# Side-chain requirements of a minibinder for a putative Se/S carrier protein

A surface that mixes nonpolar and charged groups poses a chemical problem: a binder must cover the former without stranding the latter away from water. The site studied here, on the putative Se/S carrier protein-like domain-containing protein of Lachnospiraceae, was of this kind. Its helical part placed methionine, alanine and threonine beside glutamate and lysine, while its strands presented aliphatic residues and an arginine.

The target had the sequence: MREKSWKYIVTFHTTTAAMAFEKLCEAKAVPGRLIPVPKEISSGCGLAWCVDFESANLIDDLIREENPSYNSADKVWH

The starting minibinder, of 75 residues, had the sequence: DEEEERRRLATLEQLMNDLIIVWAEEYPNARVYIADEDDDGREILLRVDDENGNTLAYYLAEYDEDGEFIGMSQQ

Here is the predicted structure of the unmutated complex.
Amino acid sequence: MREKSWKYIVTFHTTTAAMAFEKLCEAKAVPGRLIPVPKEISSGCGLAWCVDFESANLIDDLIREENPSYNSADKVWH
Amino acid sequence: DEEEERRRLATLEQLMNDLIIVWAEEYPNARVYIADEDDDGREILLRVDDENGNTLAYYLAEYDEDGEFIGMSQQ
């Protein structure tokens, strides 16, 4: 059983958007990984980008600067 | 078991198709294939090549013991 902690989770409308977000994060050295969207979150696809909440500002900066396709970004106990 | 493997293969196929779409934006005809797999099928290494066989990226897809996808990251 994994230990939970506060995460910042980005959701998407399509799996293609999720993959494009991952590719962008890798290119910009932004931390995180793709996971199955947590069951407490509703989204348009089954993939989400997950990062420790300590890195949320890096995600927000990436979104502001690159304007990628996404649905939501939220602090989640996961 | 067979249901476990079916679940794994279905999500893996979807991941590979999505990678092709994303990489095709810059590299038309990009190819994705399984480069390596551990004995239990829990860690699967995916490789993305351009049309000439040059490697563009590696991805590690991870599954739990029940065949459920738990995460993926570029290597």

All structures and binding effects described here were predicted by computation, not measured in a laboratory. Each candidate was made from the best design so far, termed the template, and compared with it. Residues belong to the binder unless identified as the target's.

## 1. Leu15 to Phe and Phe69 to Leu

Introducing Leu15 to Phe and Phe69 to Leu decreased the binder's predicted affinity. In the template, Leu15 of the first helix lay against target Met19, and the loop residue Phe69 covered target Pro36 and Leu47. The candidate could not be placed reliably on the target and was discarded. Either enlarging the helix residue or shrinking the loop residue may have spoiled a nonpolar fit.

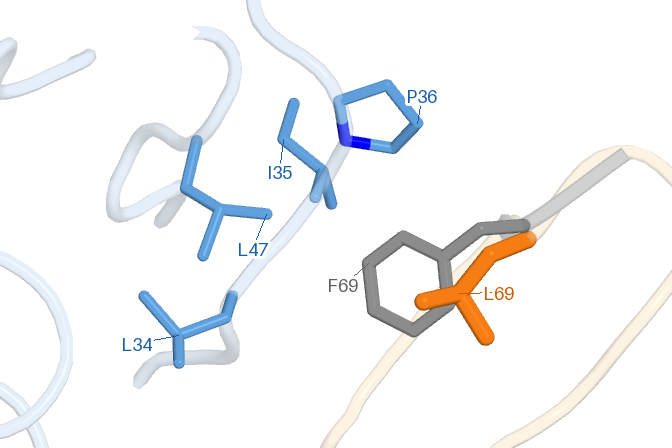
Phe69 to Leu is overlaid on the template's pose near target Leu34, Ile35, Pro36 and Leu47, with the old side chain gray, the new one orange and target residues blue. Throughout, dashed lines are the polar contacts of just the one model drawn; the text goes by what most predictions agree on, which may be fewer bonds.

## 2. Gly71 to Ile and Met72 to Tyr

As a result of Gly71 to Ile and Met72 to Tyr, computed affinity fell, and the template was retained. Both positions lay in the fourth strand, where Gly71 skirted target residues 33 to 36. Met72 rested on target Met19 and shared a backbone hydrogen bond with target Leu34. Added bulk may have obstructed this close approach of backbones, although no dependable complex emerged to show it.

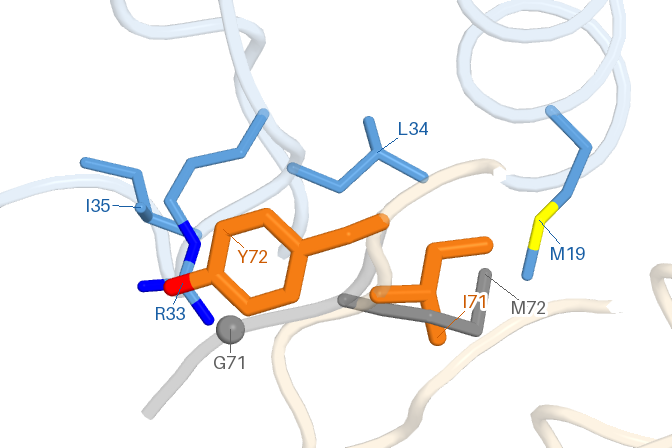
Gly71 to Ile and Met72 to Tyr are overlaid on the template's pose near target Met19, Arg33, Leu34 and Ile35.

## 3. Gln14 to Glu and Asn17 to Asp

Against the target, Gln14 to Glu and Asn17 to Asp made for an essentially unchanged binder in the prediction. Helix position 14 grazed target Thr15 as either residue, and position 17 had no consistent partner before or after. The new negative charges presumably remained in water, and neither was carried forward.

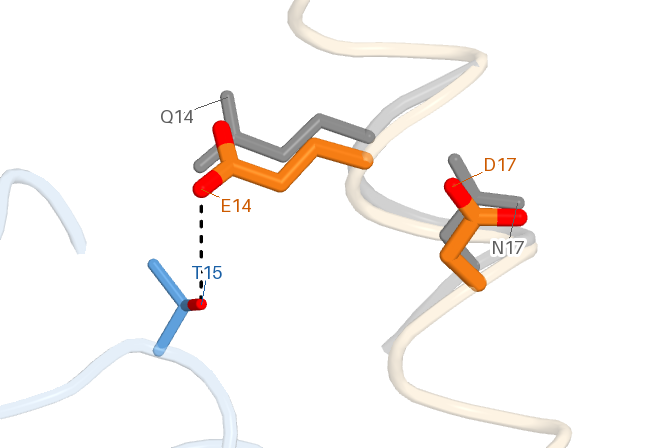
Gln14 to Glu and Asn17 to Asp are shown with target Thr15.

## 4. Asp18 to Glu and Met72 to Phe

Carrying Asp18 to Glu and Met72 to Phe, the candidate was predicted to be a weaker binder than the template and was dropped. From the helix, Asp18 had hydrogen-bonded to target Thr15 and lain against both it and target Met19. The new binding arrangement was uncertain. A longer acid could have displaced the carboxylate, while a rigid ring could have fitted poorly where flexible methionine had been.

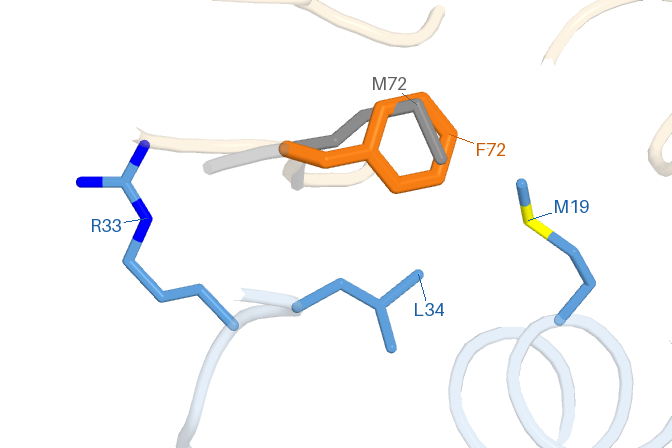
Met72 to Phe is overlaid on the template's pose near target Met19, Arg33 and Leu34.

## 5. Trp23 to Leu and Met72 to Phe

With Trp23 to Leu and Met72 to Phe, the binder was expected to bind less avidly, so the template stood. Trp23 of the helix had leaned on target Lys23, and leucine offers less surface to a lysine's hydrocarbon stem. No reliable complex was obtained. The recurrence of Phe72 cast suspicion on that mutation without isolating it.

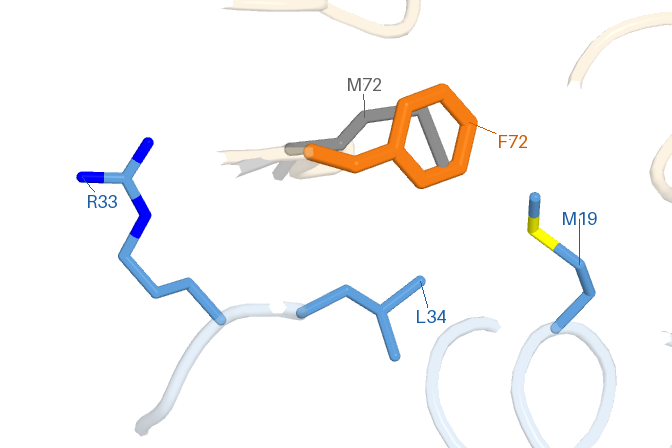
Met72 to Phe in this candidate is superimposed on the template's pose beside target Met19, Arg33 and Leu34.

## 6. Val22 to Phe and Ser73 to Gly

Val22 to Phe with Ser73 to Gly appeared beneficial to predicted binding. Phe22 met the same target residues as valine had, namely Thr16, Met19, Ala20 and Lys23, and its ring plausibly covered this helical patch more fully. In the fourth strand, Gly73 kept serine's glancing contact with target Glu22 but not that with target Arg33. The gain came even though Asp18 lost its hydrogen bond to target Thr15 and Met72 its packing against target Met19. Both mutations entered the template, their separate contributions unknown.

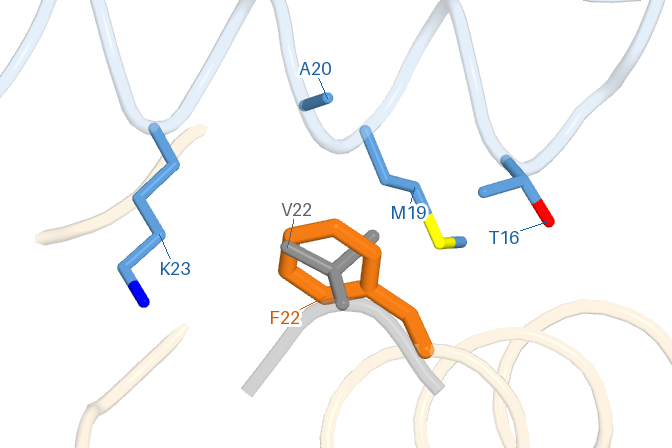
Val22 to Phe is shown with target Thr16, Met19, Ala20 and Lys23.

## 7. Asp18 to Leu and Tyr59 to Ala

Introducing Asp18 to Leu and Tyr59 to Ala sharply decreased predicted affinity, and neither was kept. Asp18 had still rested against target Thr15 and Met19, whereas Tyr59, in the third strand, only brushed target Glu22. The candidate found no credible placement. Position 18 may have needed a short polar group, or removing the tyrosine ring may have unsettled the binder's own packing.

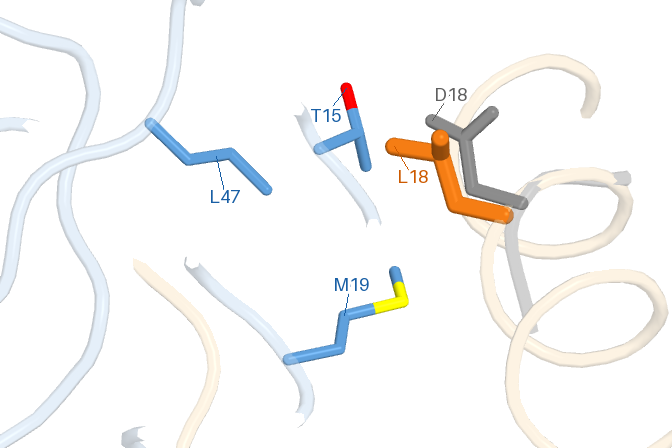
Asp18 to Leu is overlaid on the template's pose near target Thr15, Met19 and Leu47.

## 8. Phe22 to Trp and Ile70 to Tyr

As a result of Phe22 to Trp and Ile70 to Tyr, much computed affinity was lost, and the candidate was rejected. Its interface could not be modelled with confidence. Tryptophan may have been too large for the patch around target Ala20, and tyrosine may have been awkward in the fourth strand, where Ile70 had lightly touched target Ile35 and Pro36.

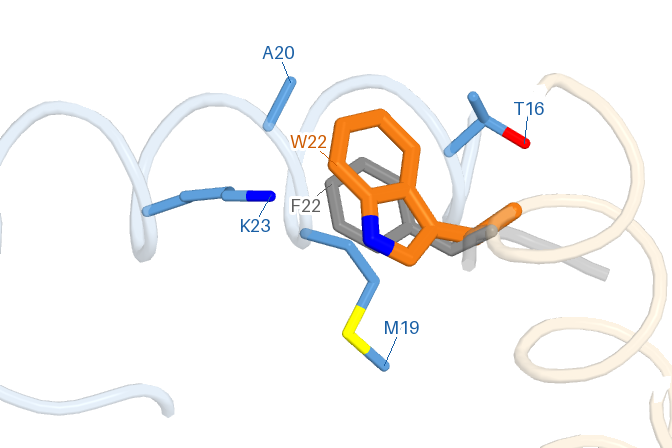
Phe22 to Trp is shown with target Thr16, Met19, Ala20 and Lys23.

## 9. Ile70 to Phe and Met72 to Tyr

Against the target, Ile70 to Phe and Met72 to Tyr made for a much worse predicted binder, leaving the template in place. Both put rings on the strand that had bonded to the backbone of target Leu34. Crowding along that strand was a reasonable inference, but the modelled arrangement was too uncertain to confirm it.

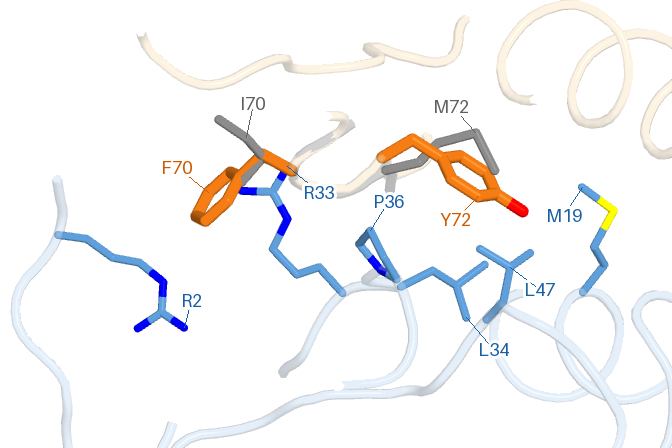
Met72 to Tyr and Ile70 to Phe are shown with target Arg2, Met19, Arg33, Leu34, Pro36 and Leu47.

## 10. Phe22 to Ile and Phe69 to Leu

Carrying Phe22 to Ile and Phe69 to Leu, the binder was computed to be weaker than the template and was set aside. The mutations removed one ring from the target's helix and another from target Pro36 and Leu47, and no well-defined complex remained. Since both replacements were nonpolar, size or shape seemed to matter at one or both positions.

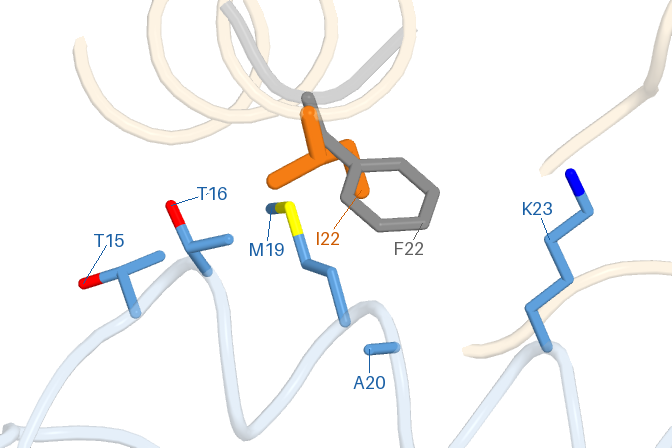
Phe22 to Ile is overlaid on the template's pose near target Thr15, Thr16, Met19, Ala20 and Lys23.

## 11. Phe69 to Asn and Met72 to Ile

With Phe69 to Asn and Met72 to Ile, the binder was expected to bind far less avidly, and neither mutation was adopted. The new contacts could not be assigned. A small polar amide would be a poor cover for target Pro36 and Leu47, and isoleucine, which branches next to the backbone, may have fitted badly opposite target Leu34.

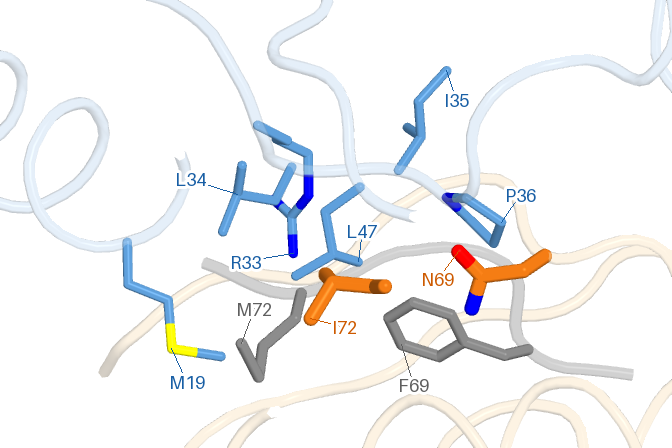
Met72 to Ile and Phe69 to Asn are shown with target Met19, Arg33, Leu34, Ile35, Pro36 and Leu47.

## 12. Glu68 to His and Gln74 to Leu

Glu68 to His with Gln74 to Leu appeared highly beneficial to modelled binding, and both joined the template. In the fourth strand, Gln74 had formed a backbone hydrogen bond with target Glu22 and lain against target Glu26. Leu74 preserved both interactions and also packed against target Glu22 and Lys23, probably exploiting the hydrocarbon stems of these charged residues. Met72 meanwhile gained packing against target Leu34. Loop position 68 had no lasting target contact in either form, so the contacts pointed toward Leu74, although it was never tested alone.

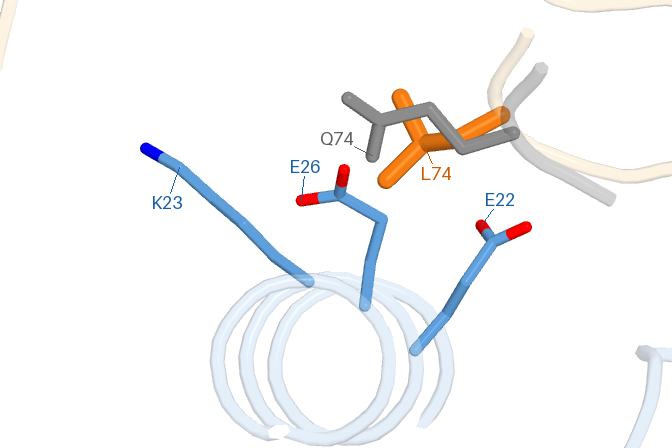
Gln74 to Leu is shown with target Glu22, Lys23 and Glu26.

## 13. Thr11 to Ser and Glu25 to Ala

Introducing Thr11 to Ser and Glu25 to Ala into the helix increased predicted affinity, and this candidate became the template. Position 11 made no regular contact before or after, and Ala25 gave up the glutamate's faint contact with target Thr16. The contacts did not explain the gain.

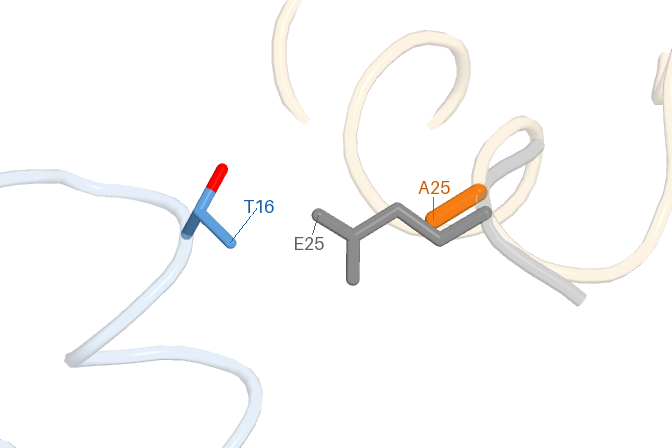
Glu25 to Ala is shown with target Thr16.

## 14. Tyr59 to Arg and Ile70 to Tyr

As a result of Tyr59 to Arg and Ile70 to Tyr, computed affinity dropped steeply, and the template was kept. Where tyrosine had grazed target Glu22, Arg59 formed salt bridges with target Glu22 and Glu26, and the binder's own Glu26 paired with target Lys23. However, position 70 exchanged its light contact with target Ile35 and Pro36 for packing against target Arg2, and Leu74 lost its backbone hydrogen bond to target Glu22. Exposed ion pairs often yield little net energy and may not have offset a disturbed fourth strand.

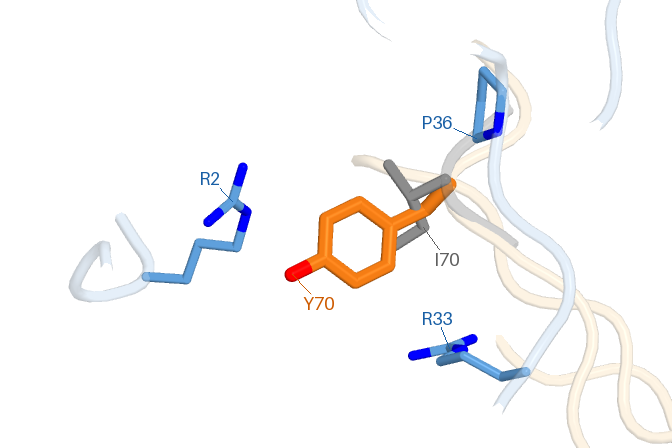
Ile70 to Tyr is shown with target Arg2, Arg33 and Pro36.

## 15. Asp18 to Glu and Met72 to Phe

Applied to the current template, Asp18 to Glu and Met72 to Phe made for a far worse predicted binder and were not retained. Glu18 kept aspartate's contact with target Thr15 but lost that with target Met19. Phe72 preserved the hydrogen bond and packing with target Leu34 and additionally reached target Met19. A ring could therefore be accommodated, though perhaps with strain, and the penalty could equally have arisen at position 18.

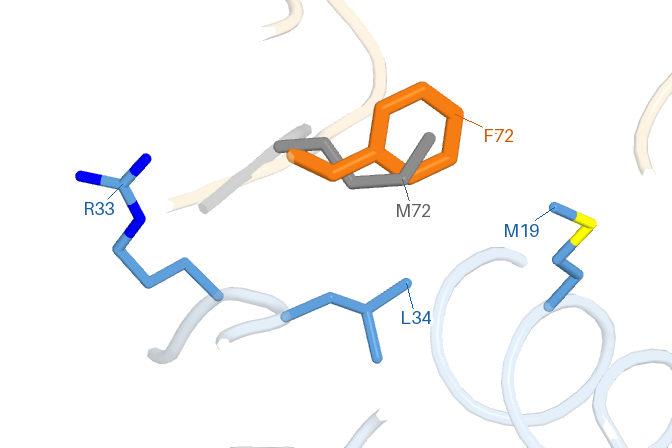
Met72 to Phe is shown with target Met19, Arg33 and Leu34.

## 16. Asp18 to Gln and Trp23 to Arg

Carrying Asp18 to Gln and Trp23 to Arg, the binder was predicted to be much weaker than the template and was discarded. Gln18, like Glu18, touched target Thr15 but no longer target Met19. Trp23 had by now only skimmed target Lys23, and arginine placed a positive charge close to that lysine. Lost packing and repulsion may both have contributed.

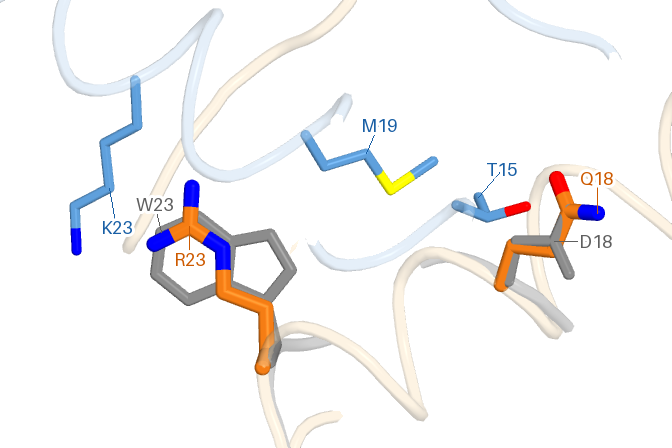
Asp18 to Gln and Trp23 to Arg are shown with target Thr15, Met19 and Lys23.

## 17. Glu62 to Gln and Gly71 to Trp

With Glu62 to Gln and Gly71 to Trp, the binder was expected to bind much as before, and the template was unchanged. Neutralizing Glu62 in the third strand removed its salt bridge to target Arg33. Trp71 lay against that arginine, which glycine had scarcely reached, and Met72 regained contact with target Met19. These effects may have cancelled, or each may have been small.

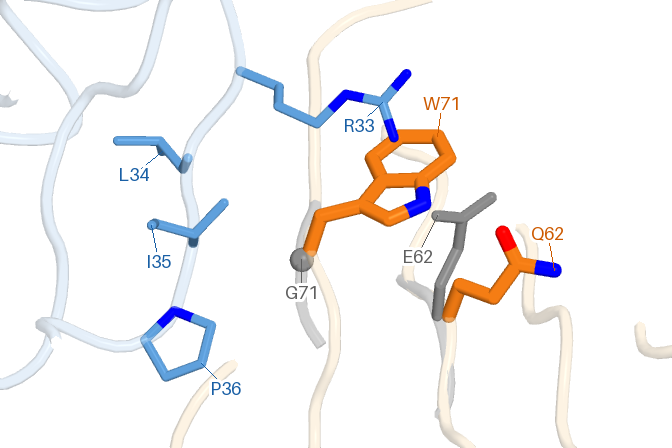
Gly71 to Trp and Glu62 to Gln are shown with target Arg33, Leu34, Ile35 and Pro36.

## The resulting design and the target's preferences

The best design was candidate 13, predicted to bind far better than the starting minibinder through a confidently modelled interface. It carried Thr11 to Ser, Val22 to Phe, Glu25 to Ala, Glu68 to His, Ser73 to Gly and Gln74 to Leu.

Its sequence was: DEEEERRRLASLEQLMNDLIIFWAAEYPNARVYIADEDDDGREILLRVDDENGNTLAYYLAEYDEDGHFIGMGLQ

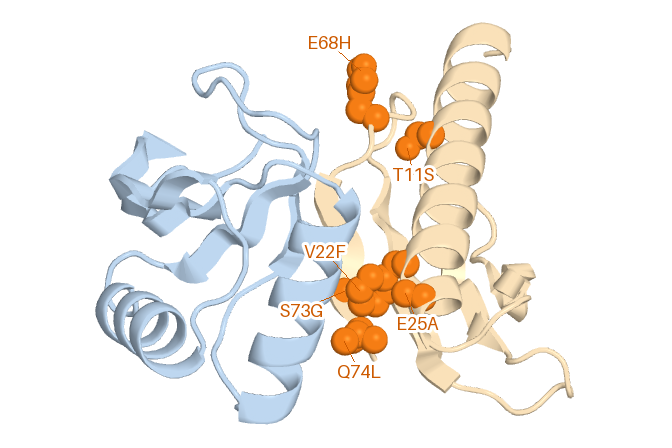
The final complex is shown with the target pale blue, the binder pale orange and the side chains that differ from the start as orange spheres.

Because mutations came in pairs, preferences at single positions remained inferences. Against the target's helix, the predictions favored a short acid at position 18, phenylalanine at 22 and leucine at 74, with the unvaried Leu19 also resting on target Met19. Against its strands, they favored phenylalanine at 69 over target Pro36 and Leu47, and flexible methionine at 72, whose backbone bonded to target Leu34. Target Arg33 was served about equally by a salt bridge from Glu62 or by a design offering Trp71 instead.

The predictions disfavored candidates with larger residues at 18, smaller ones at 69, rings at 70, aromatic or branched residues at 72, or a positive charge beside target Lys23, as well as those replacing Tyr59 or Phe22. Overall, they favored well-fitted nonpolar packing and intact backbone hydrogen bonds at positions 72 and 74 over additional salt bridges.